Target, a flavin reductase like domain-containing protein from Clostridia: MKQINICDLKENAVKLIRDDWALLTAADENKGSCNPMTVSWGGIGELWGKDTATVYVRESRYTKTLIDKENYFSLCFFEPEFKKALSFCGSHSGRDCDKIKETGLTPVYDEKAPYFKEAKIVLICKKEACLYLDEKSFIDKEIMPKWYSDHDMHYIYFSEIEKVLISESF

Starting nanobody binder, numbered sequentially along the chain: EVQLVESGGGLVQPGRSLTLSCAASGSNIVFPEEGWYRQAPGKQRELVAAIIRGYTLYADSVKGRFTISRDNAKNSIYLQMNSLRPEDTALYYCARSLDPFSENLYWGQGTQVTVSS

All structures and binding effects described here were predicted by a model, and experiments might show otherwise.

## Design 1

The binder received Pro32→Gln in CDR1 and Leu98→Phe, Asp99→Tyr and Phe101→Gln in CDR3. Pro32 had touched target Trp147, Leu98 had rested against target Asp150, and Asp99 had formed a salt bridge with target Arg58. Phe101 had sat among target Trp21, Thr38, Val39, Ser40 and Gly90.

The combination was predicted to be deleterious, so the starting design remained the current lead. The variant could not be placed reliably on the target. Removing both a salt bridge and a well-packed ring was a plausible cause.

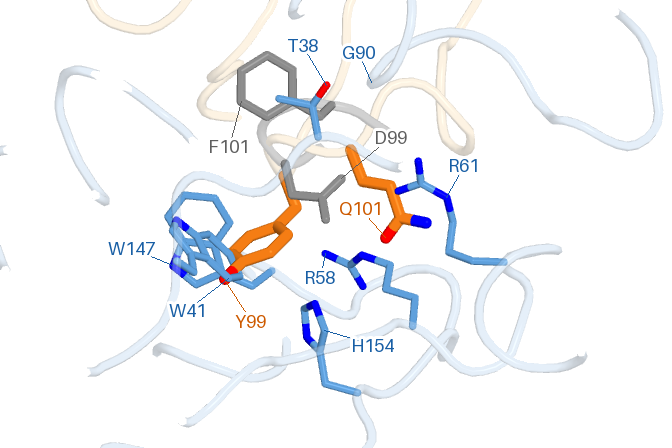
Phe101→Gln and Asp99→Tyr laid onto the earlier pose, with old side chains gray, new ones orange and target residues, including Thr38, Arg58 and Gly90, blue. Only one of the repeated predictions is pictured each time, with dashes for its possible hydrogen bonds; the text goes by what most predictions agree on, which may be fewer bonds.

## Design 2

This design combined Ala59→Ser in CDR2 with Leu98→His, Phe101→Ile and Tyr106→His in CDR3. Ala59 had only grazed target Lys84, and Tyr106 target Ser149 and Asp150. Leu98 had contacted target Asp150, while Phe101 had occupied the pocket beside target Trp21.

These changes were predicted to be deleterious and were dropped. No dependable binding mode emerged. Branched isoleucine may have filled the pocket less well than a flat ring, although its effect was not isolated.

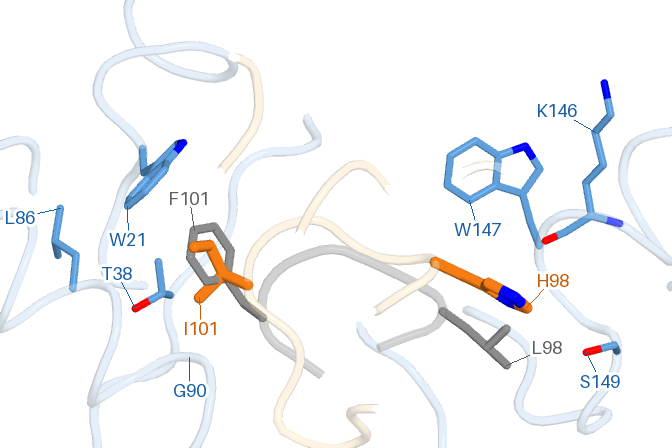
Phe101→Ile and Leu98→His, with target Trp21, Thr38, Gly90 and Trp147.

## Design 3

Ile52→Asn and Tyr55→Leu in CDR2 accompanied Pro100→Phe in CDR3. Both CDR2 residues had leaned on target Trp21, with Ile52 also reaching target Ser87 and Tyr55 target Lys83. Pro100 had lain against target Trp41.

The predicted effect was deleterious, and the current lead stood. The binder's position became uncertain, perhaps because the nonpolar cover over target Trp21 was reduced or because CDR3 lost proline's rigidity.

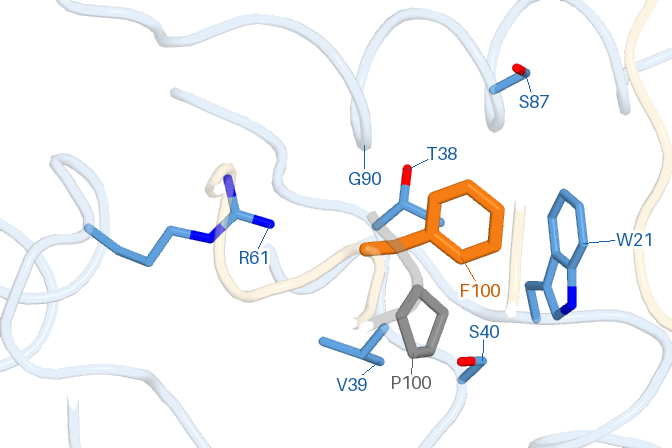
Pro100→Phe, with target Trp21, Thr38, Val39 and Ser40.

## Design 4

The changes were Asn28→Glu in CDR1, Tyr55→Glu in CDR2, and Phe101→Leu and Ser102→Trp in CDR3. Tyr55 and Phe101 had both packed against target Trp21. Asn28 had brushed target Lys146, and Ser102 had lightly touched target Arg61, Gly90 and Ser91.

Together they were predicted to be deleterious and were not kept. Without a trustworthy pose, the cause could only be inferred: two aromatic contacts were removed, and the bulky new tryptophan may have crowded the loop.

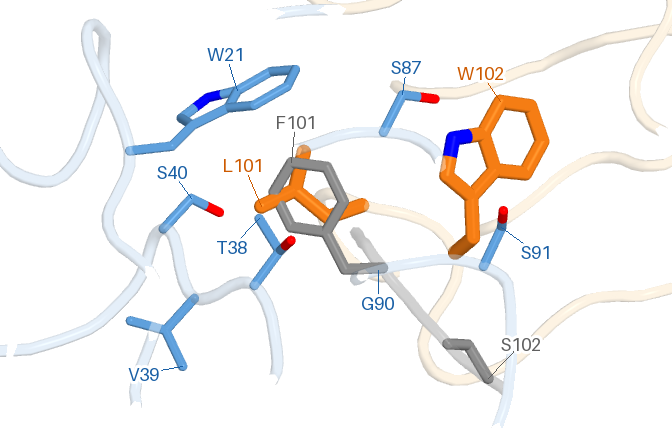
Phe101→Leu and Ser102→Trp, with target Trp21, Ser40, Gly90 and Ser91.

## Design 5

A single change, Asp99→Glu, lengthened the acidic CDR3 side chain that had packed and paired with target Arg58.

It was predicted to be neutral and was not adopted. Glu99 kept the salt bridge and reached target Trp41. Elsewhere, binder Ile52, Glu103 and Asn104 lost their contacts with target Ser87, Arg95 and Ser60, respectively, so gains and losses may have cancelled.

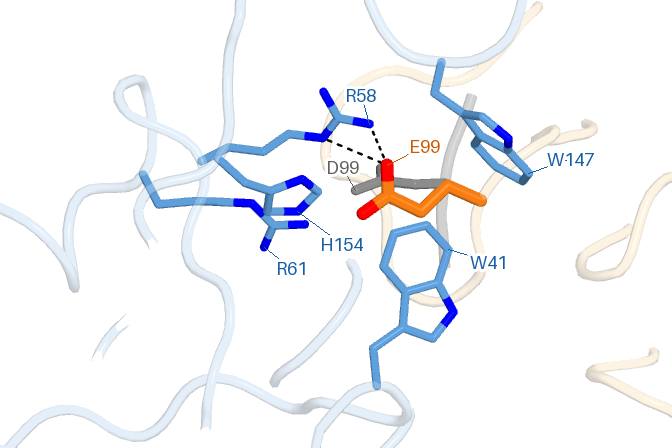
Asp99→Glu, with target Trp41, Arg58 and Trp147.

## Design 6

Pro32→Ile replaced the CDR1 residue that had rested on target Trp147.

The prediction was neutral, leaving the current lead in place. Ile32 touched the same tryptophan, suggesting that either nonpolar side chain could serve there. The links from binder Glu103 to target Arg95 and from binder Asn104 to target Ser60 disappeared without evident net cost.

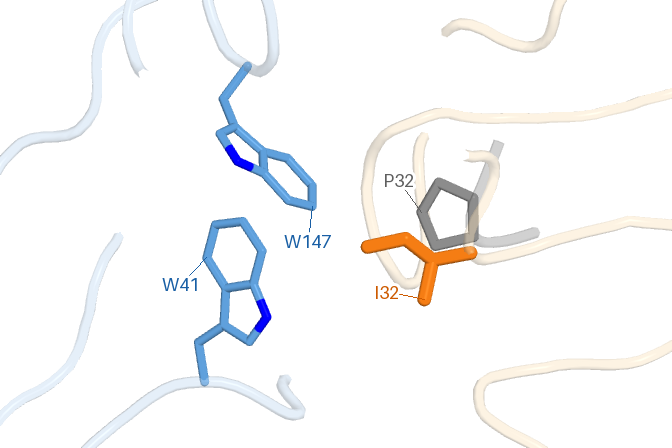
Pro32→Ile, with target Trp41 and Trp147.

## Design 7

Arg53→Ser in CDR2 was combined with Phe101→His and Asn104→His in CDR3. Arg53 had hydrogen-bonded to target Ser40, which also lined the pocket around binder Phe101, and Asn104 had hydrogen-bonded to target Ser60.

This set was predicted to be deleterious and was discarded. The model found no convincing placement. Histidine's smaller, more polar ring may have suited the pocket poorly, though either accompanying change could have contributed.

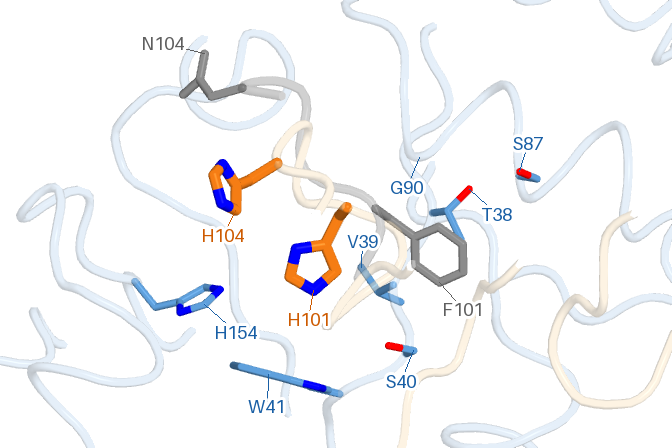
Phe101→His and Asn104→His, with target Thr38, Val39, Ser40 and Gly90.

## Design 8

Consecutive CDR3 residues were altered by Phe101→Met, Ser102→Leu and Glu103→Ser. Phe101 had filled its pocket, and Ser102 had made only marginal contact. Glu103 had lain along target Arg61, His92 and Ser93, forming salt bridges with target Arg61 and Arg95.

A deleterious effect was predicted, and the starting design was retained. The complex was too uncertain to assign new contacts. Flexible methionine may have been a poor substitute for the ring, and serine may have been too short to maintain packing at position 103.

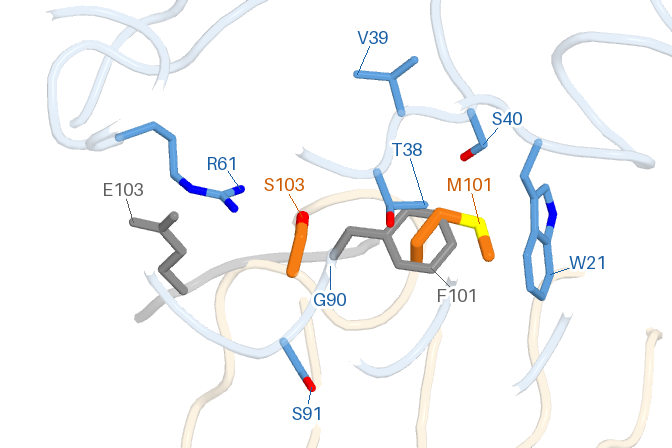
Phe101→Met and Glu103→Ser, with target Trp21, Ser40, Arg61 and Ser91.

## Design 9

Val30→Tyr, Ile52→Val, Pro100→Leu and Glu103→Asp spanned all three binder loops. Val30 had touched target Lys146, Ile52 target Trp21 and Ser87, and Pro100 target Trp41. Glu103 had paired with target Arg61 and Arg95.

The group was predicted to be deleterious and was not carried forward. No reliable pose was obtained. Shortening positions 52 and 103 might have loosened their contacts despite the conserved chemistry, but the other changes were also possible causes.

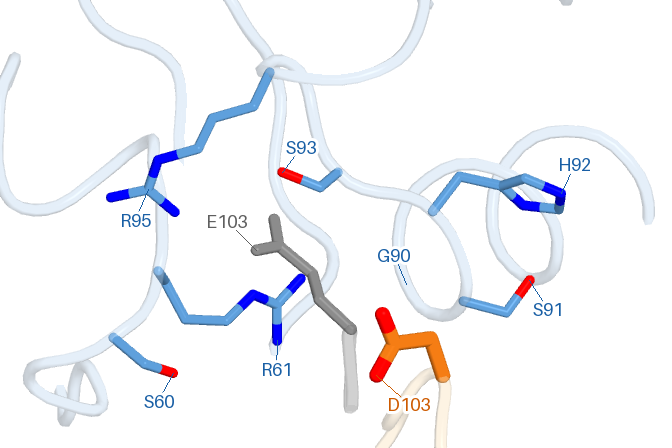
Glu103→Asp, with target Arg61, His92, Ser93 and Arg95.

## Design 10

Glu33→Tyr in CDR1 joined Glu103→Leu and Asn104→Lys in CDR3. Glu33 had made no consistent target contact, Glu103 had bridged to target Arg61 and Arg95, and Asn104 had hydrogen-bonded to target Ser60.

The combination was predicted to be beneficial, and this design became the current lead. Leu103 packed against target Arg61, Ser91 and His92, and Lys104 formed a salt bridge with target Asp150, while Tyr33 found no lasting partner. Binder Leu98 gained contact with target Trp147 as binder Ile52 lost target Ser87. The salt bridges at position 103 thus appeared replaceable, with nonpolar packing and the new charge pair perhaps outweighing them, although no change could be credited alone.

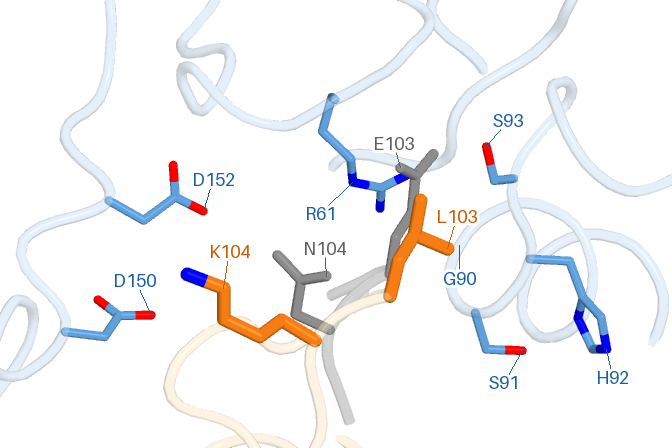
Glu103→Leu and Asn104→Lys, with target Arg61, His92, Asp150 and Asp152.

## Design 11

Ile52→Ser altered the CDR2 side chain that had rested against target Trp21 in the current lead.

On its own, this change was predicted to be strongly deleterious, and Ile52 was kept. The binder no longer had a well-defined position. Small, polar serine probably could not supply the hydrophobic surface that isoleucine had offered the tryptophan ring.

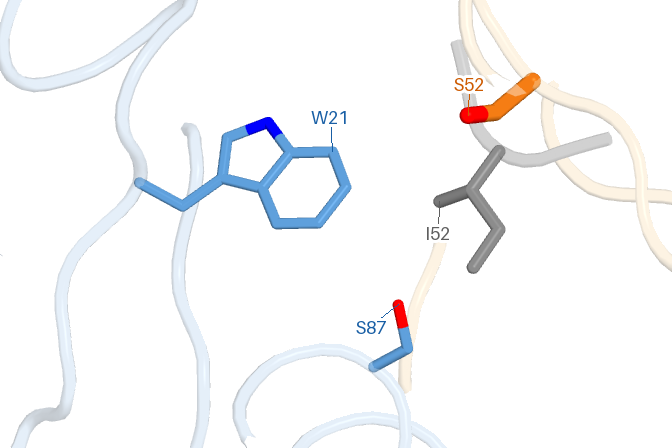
Ile52→Ser laid onto the earlier pose, with target Trp21 and Ser87.

## Design 12

Leu57→Asp put a negative charge in CDR2, where leucine had packed against target Lys84.

The exchange was predicted to be neutral and was set aside. Asp57 formed a salt bridge with target Lys84 and a hydrogen bond with target Ser87, and the backbone of binder Tyr58 also bonded to the lysine. However, Asp60 in the binder framework lost its own bridge to that lysine, so one charge pair may simply have replaced another.

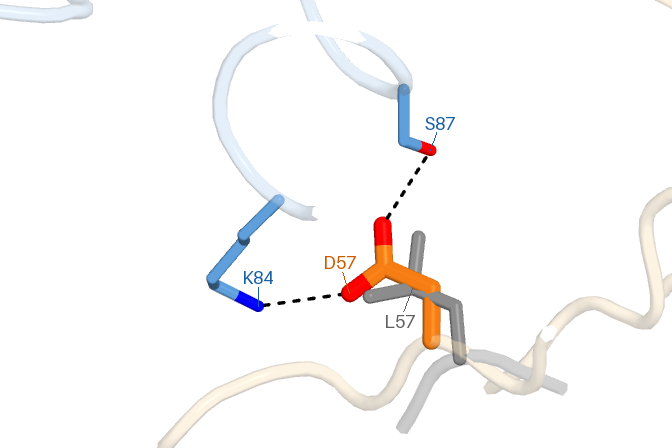
Leu57→Asp, with target Lys84 and Ser87.

## Design 13

Ile29→Tyr changed a CDR1 residue that had made no persistent contact with the target.

Predicted to be beneficial, the change entered the current lead. Tyr29 packed against target Lys146, and binder Lys104 gained a salt bridge with target Asp152. The longer aromatic side chain probably reached a surface that isoleucine could not, and lysine's hydrocarbon stem is a suitable partner for a ring.

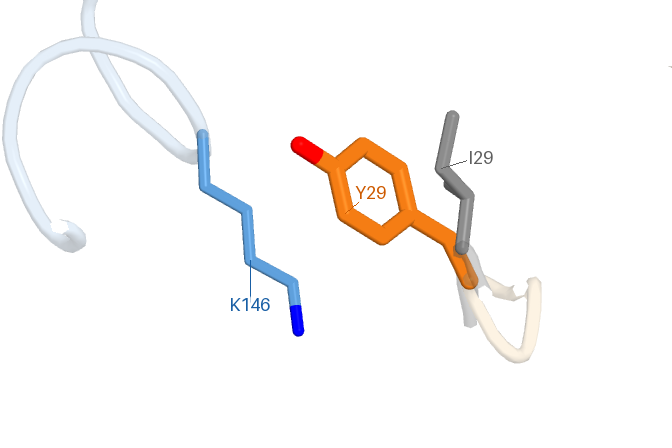
Ile29→Tyr beside target Lys146, with the old binder laid onto the new pose.

## Design 14

Asp99→Glu was made again, now in a current lead whose Asp99 had touched target Trp41 and paired with target Arg58.

Here it was predicted to be beneficial and was carried forward. Glu99 preserved both contacts and added target Trp147, although binder Arg53 came close to the similarly charged target Arg18. The extra methylene may have improved packing against the tryptophans. Because the same change had been neutral in Design 5, its value apparently depended on the changes adopted since.

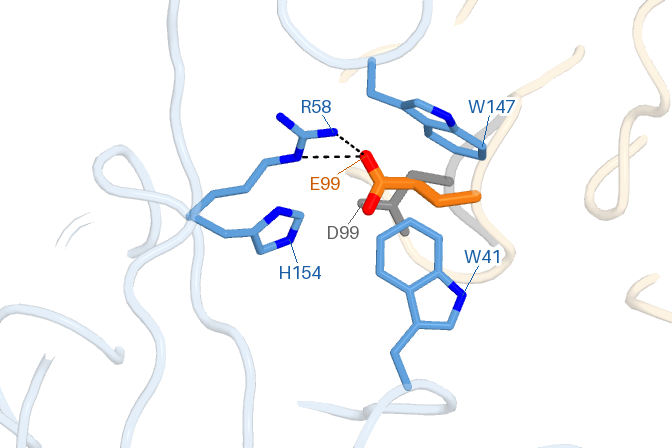
Asp99→Glu, with target Trp41, Arg58, Trp147 and His154.

## Design 15

This design carried Val30→Asp in CDR1, Gly54→Asp and Leu57→Asn in CDR2, and Leu105→His in CDR3. In the current lead, Leu57 had only skimmed target Ser87, and the others had lacked stable target contacts.

The set was predicted to be beneficial, and all four changes were kept. Asn57 hydrogen-bonded to target Lys84, whereas the other new residues made no steady contact. Binder Arg53 no longer lay against target Arg18. The new bond and reduced repulsion may both have helped, but the contacts did not reveal what positions 30, 54 and 105 contributed.

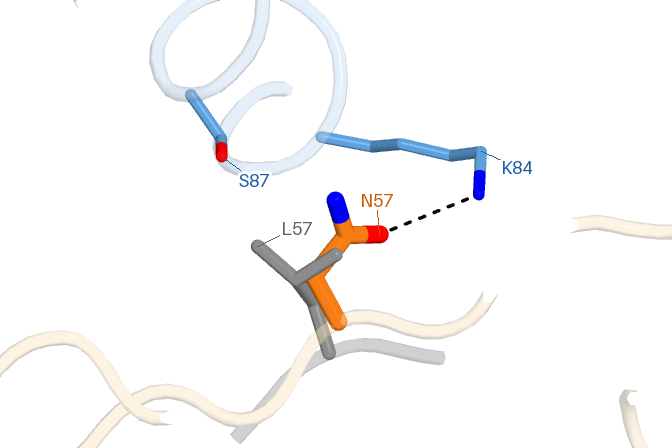
Leu57→Asn, with target Lys84 and Ser87.

## Design 16

Tyr55→Trp in CDR2 accompanied Leu98→Met, Ser102→Leu and Leu103→Gln in CDR3. Tyr55 had contacted target Trp21, Lys83 and Lys84, hydrogen-bonding to the backbone of the last. Leu98 had touched target Lys146 and Trp147, Ser102 had grazed target Gly90 and Ser91, and Leu103 had covered target Arg61, Ser91, His92 and Ser93.

The effect was predicted to be strongly deleterious, and the current lead was unchanged. Trp55 lay on target Lys83, Lys84 and Ser87 but lacked tyrosine's backbone bond and its contact with target Trp21. Binder Asn57 also lost its bond to target Lys84. Met98 kept leucine's partners, the Leu102 backbone bonded to target Ser91, and binder Lys104 gained packing against target Arg58 and Asp152. Gln103 exchanged packing for hydrogen bonds to target Arg61 and the backbone of target Gly90. New polar bonds, which compete with water, may not have repaid the packing lost at positions 55 and 103.

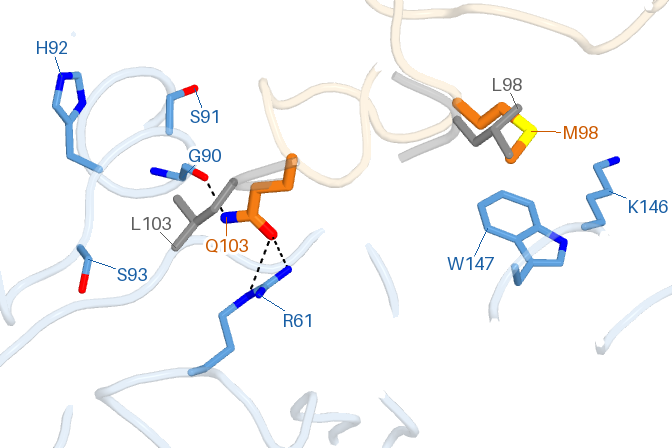
Leu103→Gln and Leu98→Met, with target Arg61, Gly90, Lys146 and Trp147.

## Final design and target preferences

Design 15 was the best overall, and its accumulated changes were predicted to be strongly beneficial relative to the start.

Final binder: EVQLVESGGGLVQPGRSLTLSCAASGSNYDFPYEGWYRQAPGKQRELVAAIIRDYTNYADSVKGRFTISRDNAKNSIYLQMNSLRPEDTALYYCARSLEPFSLKHYWGQGTQVTVSS

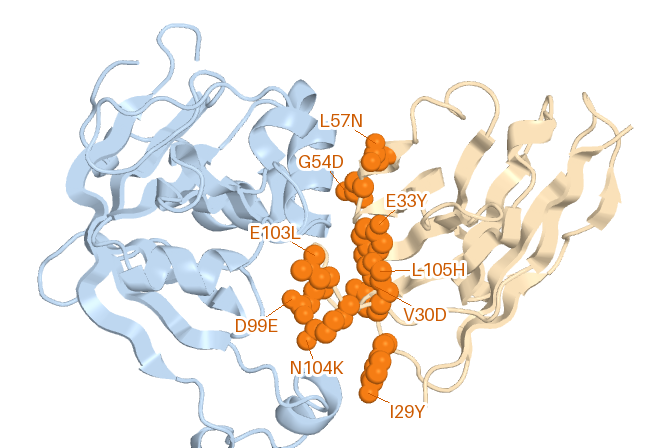
The whole final complex, with the target pale blue, the binder pale orange and side chains differing from the start as orange spheres.

The final interface was modelled with confidence, and the predictions favored nonpolar and aromatic cover for target Trp21, supplied by binder Ile52, Tyr55 and Phe101. They also favored designs with binder Leu103 against target Arg61 and the Ser91–Ser93 stretch, binder Tyr29 on target Lys146, and binder Leu98 against that lysine and target Trp147.

Around this packing, the preferred side chains were charged or polar. Binder Glu99 paired with target Arg58 while reaching target Trp41 and Trp147, and binder Lys104 paired with target Asp150 and Asp152 despite lying near the same arginine. Target Lys84 was held by binder Asn57, Asp60 and the Tyr58 backbone, although the like-charged binder Lys63 sat close by. Offering it another acid at binder position 57 brought no predicted gain.

The predictions argued most directly against a small polar residue such as serine at binder position 52. They also disfavored every design that replaced binder Tyr55, Pro100 or Phe101, or put serine, aspartate or glutamine at position 103, although those changes were only tested alongside others. Overall, they favored preserving the packing around target Trp21 while extending contacts toward the target surface from Lys146 to Asp152.